The target is the catalytic subunit of molybdopterin synthase from Methanofollis.

Target sequence: MEENIMVGITHDAIDPSAPMKSRSAALAGSVVTYVGRVRAEEGSTGLSIETDVEQATDTLASIRDEAVRRYGLSCADVVHRVGEVDVGDVVLLVATGAPERDVAFEACEYIVNAVKEEKIVRKQPLLAV

Starting minibinder: MKVIKKVKYGDVPKDSPVDPEDVEGFPLDLDGDMSLVVEKDGKYYAYIYYAEEKTIEVIELEN

Predicted complex (target, then binder):
């Protein structure tokens, strides 16, 4: 399934509006999106984010699949950006679709918390040269 | 897209075009921007929560 990166790791910039443009959003009734961005840290302009891409992708897919099963989702996207990123860049995008909005909210919260608990990435402040 | 309204979260008046039920469900302690897209009467609306400003922007989406 290679039409779009819907679950996985990317080195490319993430478009936070993509879920609103998706065909799955049109069918879902309600779509909830979470956008996590790089925050300013003292003494740095960004982060270096590293992971084992294959293992992280498998973990993200497992989290997504459990959320779809648990909440009966019509869609679930989980994309994490890695590499060198600037303050303000999107690094995690989660989107969930369901007929009822409170289900989509709960599923989105579940996924975001699970991704953070799994600690799939290592982050280091970028040092000025 | 047409911006209908932008409000401080928690200050949405009952008589506004924004349904309070649509905004009460945001899990705000996730520390990130969030959005909800819903259909109402054949039109699609986006409710966008901006975590830094703590505001909600309501947008009518065009077909």
């Amino acid at each position: 399934m290679e039409e779009n990166i819907m679950v996985g790791i990317t080195h490319d910039a993430i478009d936070p509006s993509a879920p609103m443009k998706s065909r799955s959003a049109a069918l879902a009734g309600s779509v909830v999106t979470y956008v996590g961005r790089v925050r300013a840290e003292e003494g740095s302009t960004g982060l270096s984010i590293e992971t084992d891409v294959e293992q992280a992708t498998d973990t993200l897919a497992s989290i997504r699949d459990e959320a779809v099963r648990r909440y009966g989702l019509s869609c679930a996207d989980v994309v994490h950006r890695v590499g060198e990123v600037d303050v303000g860049d999107v690094v995690l995008l989660v989107a969930t679709g369901a007929p009822e909005r409170d289900v989509a909210f709960e599923a989105c919260e579940y996924i975001v918390n699970a991704v953070k608990e799994e600690k799939i990435v290592r982050k280091q402040p970028l040092l000025a040269v | 897209m047409k911006v209908i309204k932008k409000v401080k979260y928690g200050d949405v008046p009952k008589d506004s075009p924004v349904d309070p039920e649509d905004v009460e469900g945001f899990p705000l302690d996730l520390d990130g921007d969030m959005s909800l897209v819903v259909e109402k009467d054949g039109k699609y609306y986006a409710y966008i929560y901006y975590a830094e400003e703590k505001t909600i922007e309501v947008i009518e989406l065009e077909n």

Every structure described here is a computed model of target and binder together, and every binding outcome is a prediction, not a measurement.

## Design 1: F26M, L30W, D31Y

Together, F26M, L30W and D31Y are predicted to impair binding. In the parent, here the starting binder, loop residue Phe26 rests on target Phe105, Leu30 nestles among target Tyr34, Glu109 and Val112, and Asp31 pairs with target Arg39. The variant cannot be placed reliably, but tryptophan may crowd the leucine's site, and tyrosine has no charge to offer the arginine.

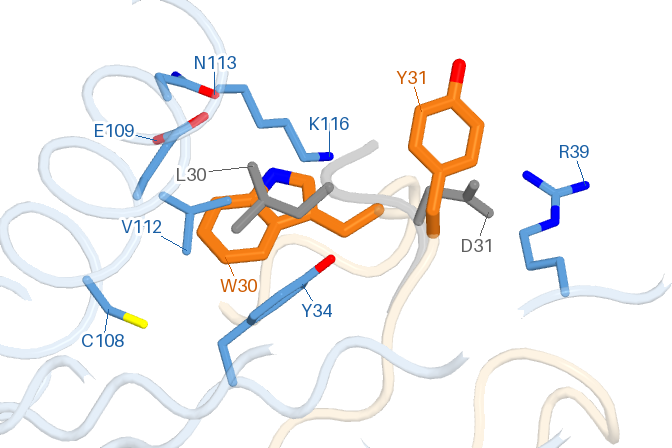
L30W and D31Y near target Tyr34, Arg39, Glu109 and Val112, with old side chains gray, new ones orange and target residues blue. Dashes in these pictures mark polar contacts in a single prediction; the discussion ignores those that don't recur across predictions.

## Design 2: D22W, D33L, V38S

Computed binding goes down with D22W, D33L and V38S. The parent's Asp22 forms a salt bridge with target Arg101, and its Asp33 another with target Arg37, while its Val38 is peripheral. Removing both carboxylates is a plausible cost, although the modeled complex is too uncertain to confirm it.

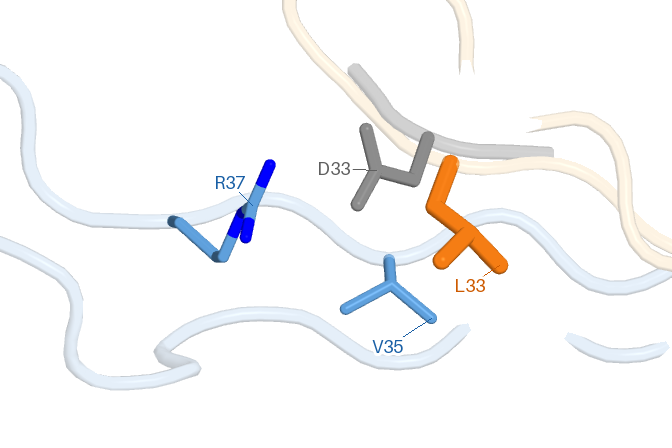
D33L beside target Val35 and Arg37.

## Design 3: D22I, G25Q, M34I

The swaps D22I, G25Q and M34I are predicted to improve binding. On the binder's helix, Gly25 only grazes target Phe105, whereas Gln25 lies against target Arg101 and Phe105 and hydrogen-bonds to Arg101 and Asp102. Binder Ile22 trades the salt bridge to that arginine for packing, and Ile34 touches target Tyr34 more lightly than methionine does.

Glutamine seems suited to this patch of mixed charged and aromatic character, though its contribution is not isolated. The design becomes the parent.

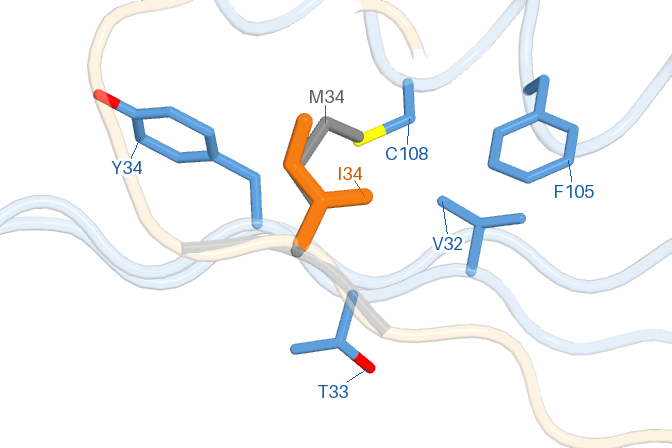
M34I among target Val32, Thr33, Tyr34 and Phe105.

## Design 4: M1D, I22Q, S35Y

With M1D, I22Q and S35Y, the design underperforms in silico. Binder Tyr35 keeps the serine's backbone pairing with target Thr33 and adds packing on target Pro16, Thr33 and Val35. Binder Gln22 still leans on target Arg101, while Asp1 loses a faint touch on target Lys21. The cost may lie at binder Gln25, which gives up its packing on target Arg101 and its bond to Asp102.

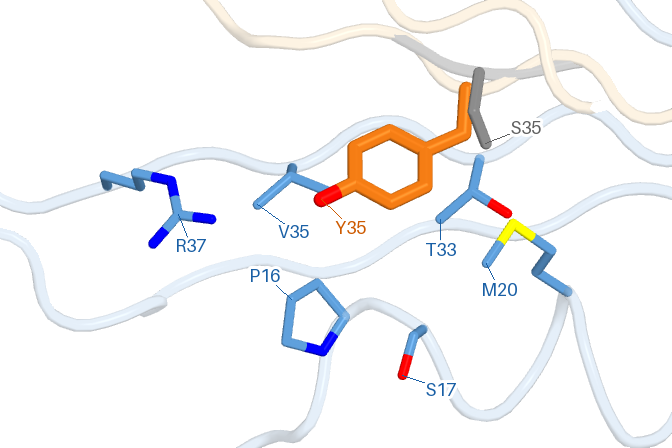
S35Y near target Pro16, Thr33 and Val35.

## Design 5: D11N, I22D, S35A

The combination of D11N, I22D and S35A is predicted to be harmful. Binder position 11 has no lasting target contact, and Ala35 preserves the backbone bond to target Thr33. Binder Asp22 restores the salt bridge to target Arg101, but Gln25 loses its hold on that arginine and on target Asp102. A regained charge pair apparently need not repay the contacts lost around it.

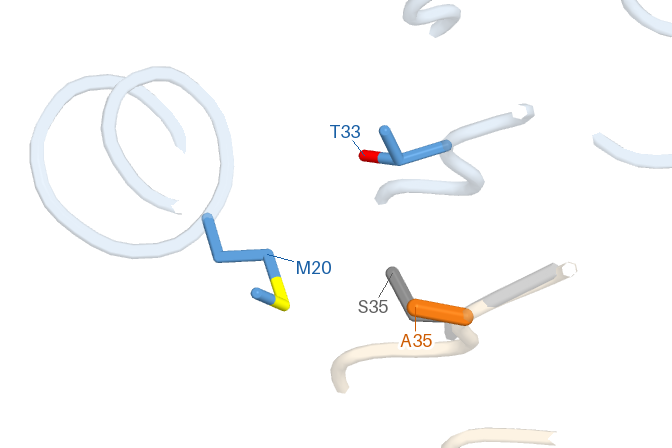
S35A beside target Met20 and Thr33.

## Design 6: L30K, D31A

Pairing L30K with D31A lowers computed binding. Binder Lys30 gains a salt bridge to target Glu109, but lacks the leucine's packing on target Tyr34 and Val112 and its backbone bonds to target Tyr34 and Lys116. Binder Ala31 also forfeits the salt bridge to target Arg39. Either loss could outweigh the new charge pair.

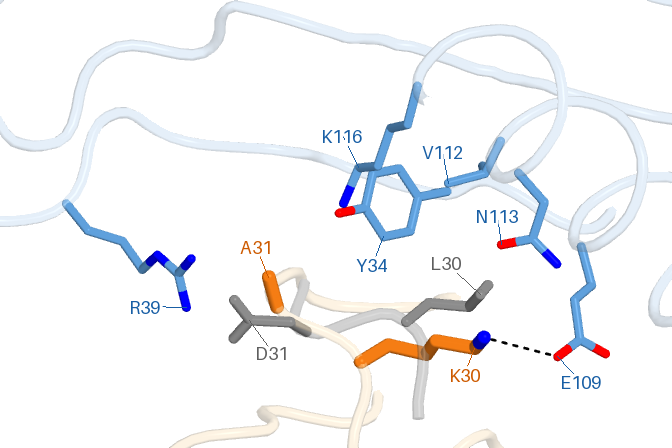
L30K and D31A near target Tyr34, Arg39, Glu109 and Val112.

## Design 7: Q25Y, G32I, L36V

Computed binding falls sharply with Q25Y, G32I and L36V. Binder Tyr25 covers target Arg101, Asp102 and Phe105 without the glutamine's hydrogen bonds. The shorter Val36 keeps target Phe105 but exchanges Arg101 for Val32. Binder Ile32 settles on target Tyr34 as Leu30 loses that ring, suggesting competition for the same space. Binder Pro27 also leaves target Phe105, and a new salt bridge from Glu21 to target Arg101 does not compensate.

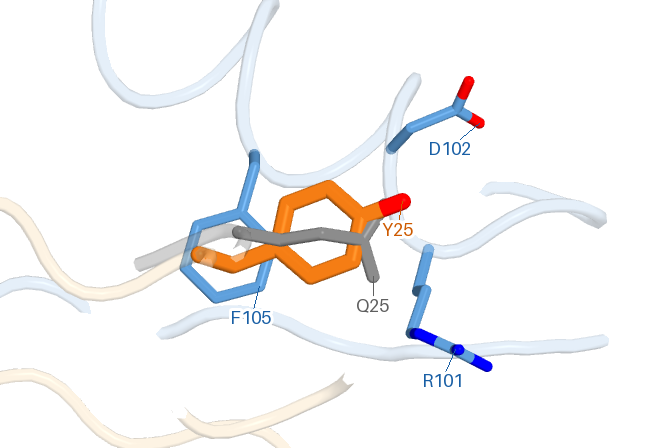
Q25Y with target Arg101, Asp102 and Phe105.

## Design 8: V38M, A51I

The design carrying V38M and A51I outperforms its parent in silico. Binder Met38 brushes target Gly29 and Ser30, as valine does, and just reaches target Arg101. Binder position 51 has no stable contact before or after, and Leu30 actually loses its backbone bonds to target Tyr34 and Lys116. The contacts leave the gain unexplained, but both swaps are carried forward.

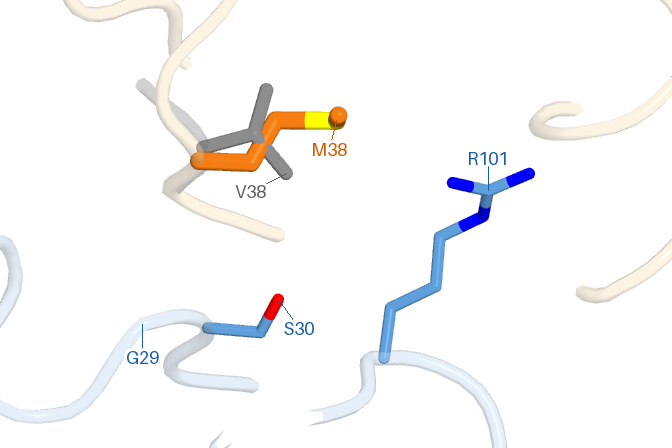
V38M near target Gly29, Ser30 and Arg101.

## Design 9: S16D, P17D, D31E

Computed binding goes up with S16D, P17D and D31E. In this parent, Asp31 engages target Tyr34 and Lys116. Glutamate, longer by one methylene, pairs with target Arg39 instead, and binder Leu30 recovers its backbone bonds to target Tyr34 and Lys116. The extra reach may let the loop sit better. Binder Asp16 and Asp17 make no persistent target contact, though they could act indirectly. All three swaps enter the parent.

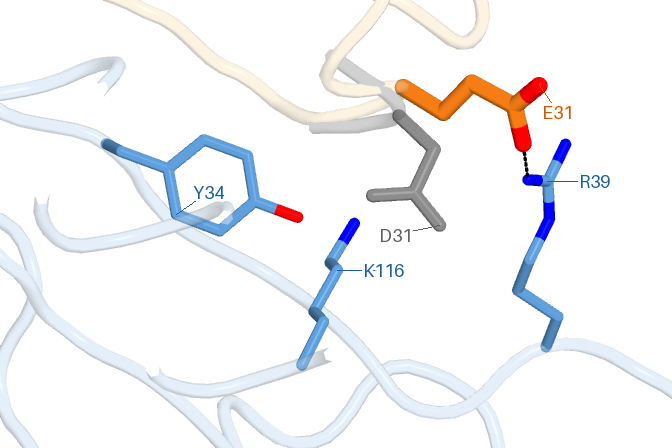
D31E among target Tyr34, Arg39 and Lys116.

## Design 10: F26Y, E31W, V37Y

Introducing F26Y, E31W and V37Y is predicted to impair binding severely. No dependable complex emerges, so the parent supplies the only clues. Tryptophan cannot reproduce Glu31's salt bridge to target Arg39, and tyrosine may be too large where Val37 meets target Met20. Binder Tyr26 adds a hydroxyl to the ring that faces target Phe105.

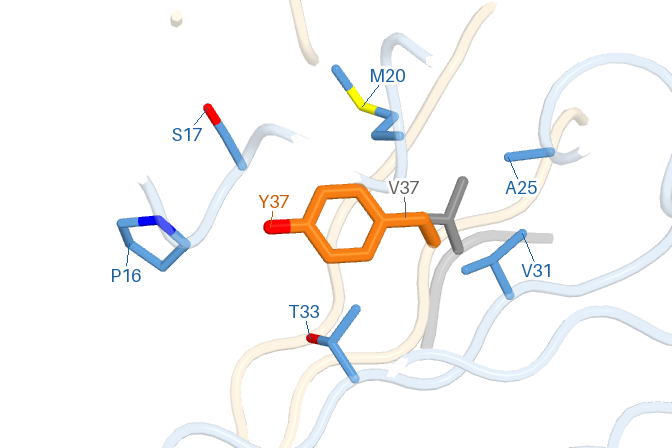
V37Y near target Met20, Val31 and Thr33.

## Design 11: I22K, Q25E, I34F

The set I22K, Q25E and I34F underperforms by a wide margin in silico, and its placement on the target is uncertain. In the parent's geometry, Lys22 would bring a like charge to target Arg101, and Phe34 might crowd target Tyr34 and Phe105. Binder Glu25 could attract the arginine, but would also lie near target Asp102.

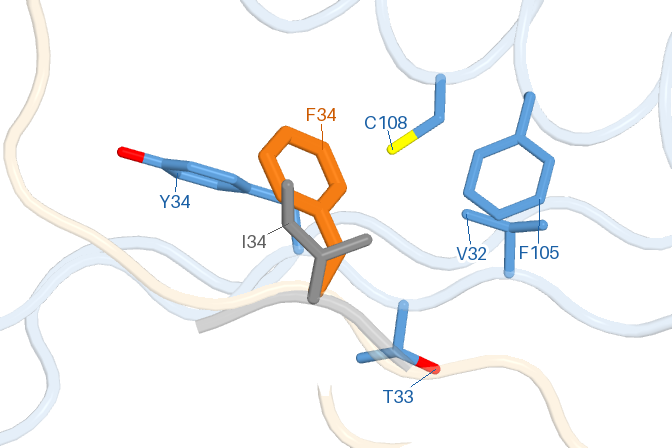
I34F among target Val32, Tyr34, Phe105 and Cys108.

## Design 12: P27L, G32Q, Y44N

Taken together, P27L, G32Q and Y44N are predicted to be very harmful. The parent's Pro27 sits against target Phe105 and Glu109, its Gly32 skims target Tyr34 and Val35, and its Tyr44 grazes target Ala25 and Ala26. Proline restricts a backbone and glycine permits unusual turns, so replacing both may reshape the loop. Without a trustworthy model of the variant, this remains conjecture.

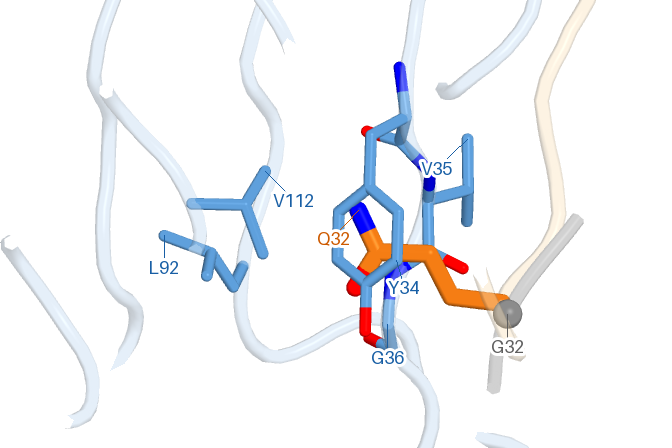
G32Q, overlaid on the parent's pose, near target Tyr34, Val35 and Gly36.

## Design 13: G32A, D33N, M38A

With G32A, D33N and M38A, computed binding drops steeply. The binder finds no convincing position on the target. Its Asn33 lacks the charge that pairs aspartate with target Arg37, its Ala32 restricts the preceding loop, and its Ala38 removes most of a lightly touching side chain. These possible costs cannot be separated.

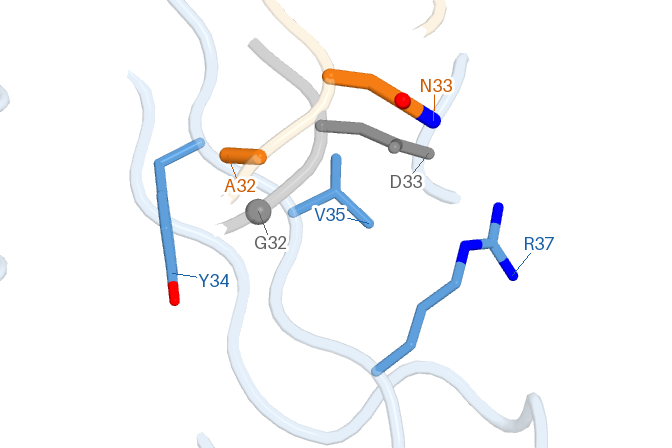
D33N and G32A beside target Tyr34, Val35 and Arg37.

## Design 14: M1G, L30K, Y44L

The swaps M1G, L30K and Y44L are predicted to impair binding greatly. Binder Lys30 again pairs with target Glu109 and now hydrogen-bonds to Asn113, while binder Glu31 gains a salt bridge to target Lys116. Yet the leucine's backbone bonds and its packing on target Tyr34 and Val112 disappear, and polar links seem a poor substitute. Neither Gly1 nor Leu44 of the binder holds a target contact, though effects on its fold remain possible.

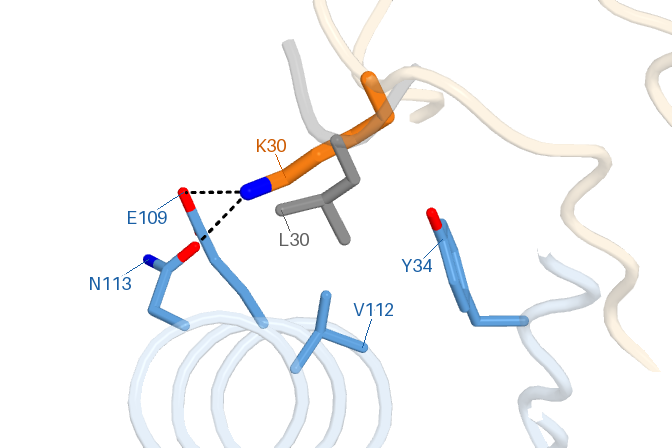
L30K with target Tyr34, Glu109, Val112 and Asn113.

## Design 15: M1W, F26I, L30Q

A design with M1W, F26I and L30Q falls far below the parent in silico. Binder Gln30 retains packing on target Tyr34 but not on Glu109 or Val112, and loses the backbone bonds. Binder Ile26 hardly reaches target Phe105. New contacts, including Trp1 against target Met20 and Lys21, appear unable to offset the loop's poorer hydrophobic fit.

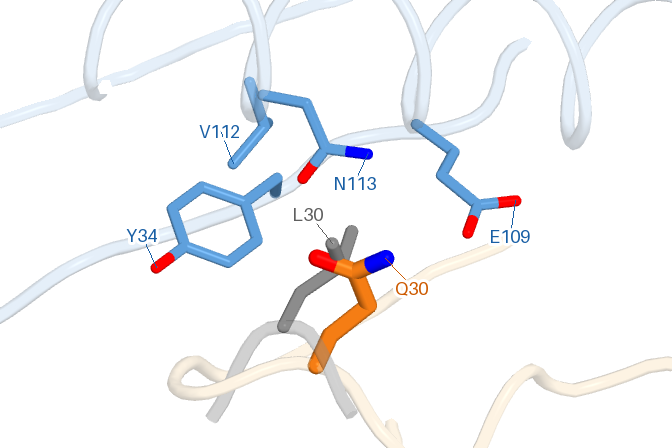
L30Q with target Tyr34, Glu109, Val112 and Asn113.

## Design 16: S35W, I48W, L61Y

Combining S35W, I48W and L61Y is predicted to be strongly harmful. In the parent, Ser35 pairs with the backbone of target Thr33, Leu61 rests on target Met20, and Ile48 lightly touches the same methionine. Three large rings may overfill this region or disturb the binder's sheet, but the complex is too poorly defined to tell.

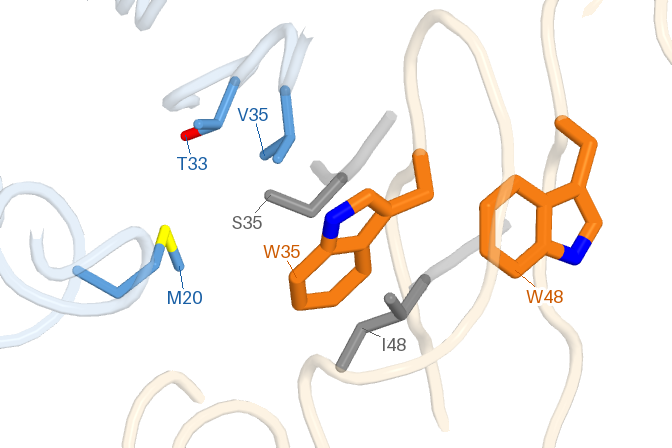
S35W and I48W near target Met20, Thr33 and Val35.

## Design 17: Q25S, D33N

Computed binding goes down markedly with Q25S and D33N. Binder Asn33 keeps the backbone bond to target Val35 but loses the salt bridge to Arg37. Binder Ser25 bonds to target Glu109 instead of Arg101, and the binder shifts. Its Phe26 and Pro27 leave target Phe105, its Ile22 moves onto that ring, and its Asp17 takes up target Arg101. The two original side chains may therefore help hold the binder in register.

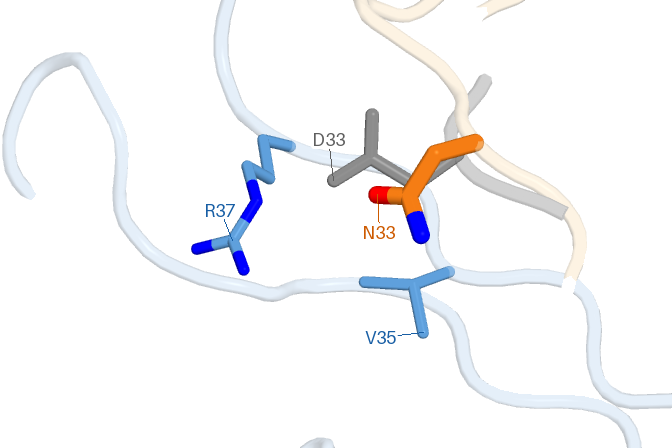
D33N beside target Val35 and Arg37.

## What the target favors

Design 9 is the best overall, with predicted binding far above the start and a confidently modeled interface. It carries S16D, P17D, D22I, G25Q, D31E, M34I, V38M and A51I.

Its sequence: MKVIKKVKYGDVPKDDDVDPEIVEQFPLDLEGDISLVMEKDGKYYAYIYYIEEKTIEVIELEN

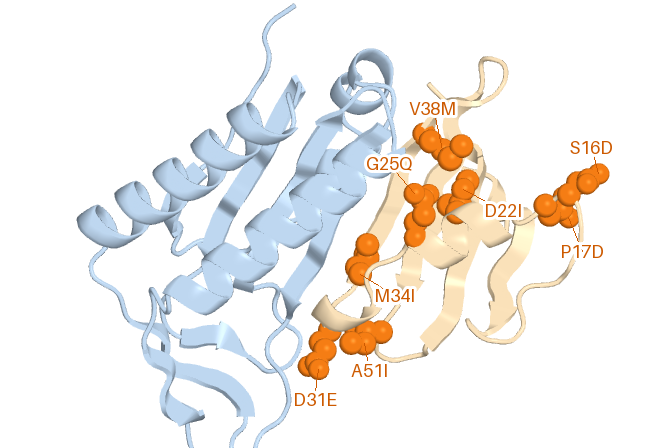
The whole final complex, with the target pale blue, the binder pale orange and side chains that differ from the start as orange spheres.

The predictions favor a binder strand that extends the target's sheet, with Asp33, Ser35, Val37 and Glu39 bonding through their backbones to target Val35, Thr33, Val31 and Gly29. They favor a small side chain at binder position 35 and aliphatic ones at 37 and 61 against target Met20. Acidic residues at binder positions 31 and 33 complement target Arg39 and Arg37.

Against the target's helix, the favored binder places Ile22, Leu36 and a hydrogen-bonding Gln25 around target Arg101. Its Gln25, Phe26, Pro27 and Leu36 cover target Phe105, and its Leu30 fits between target Tyr34 and Val112.

The models argue against lysine, glutamine or tryptophan at binder position 30, removing the charge at 31 or 33, replacing Gln25, Phe26 or Gly32, and adding bulky aromatics along the pairing strand. Because every swap comes with others, these preferences are inferred from combinations. The recurring pattern is that new contacts seldom raise predicted binding when established packing is lost alongside them.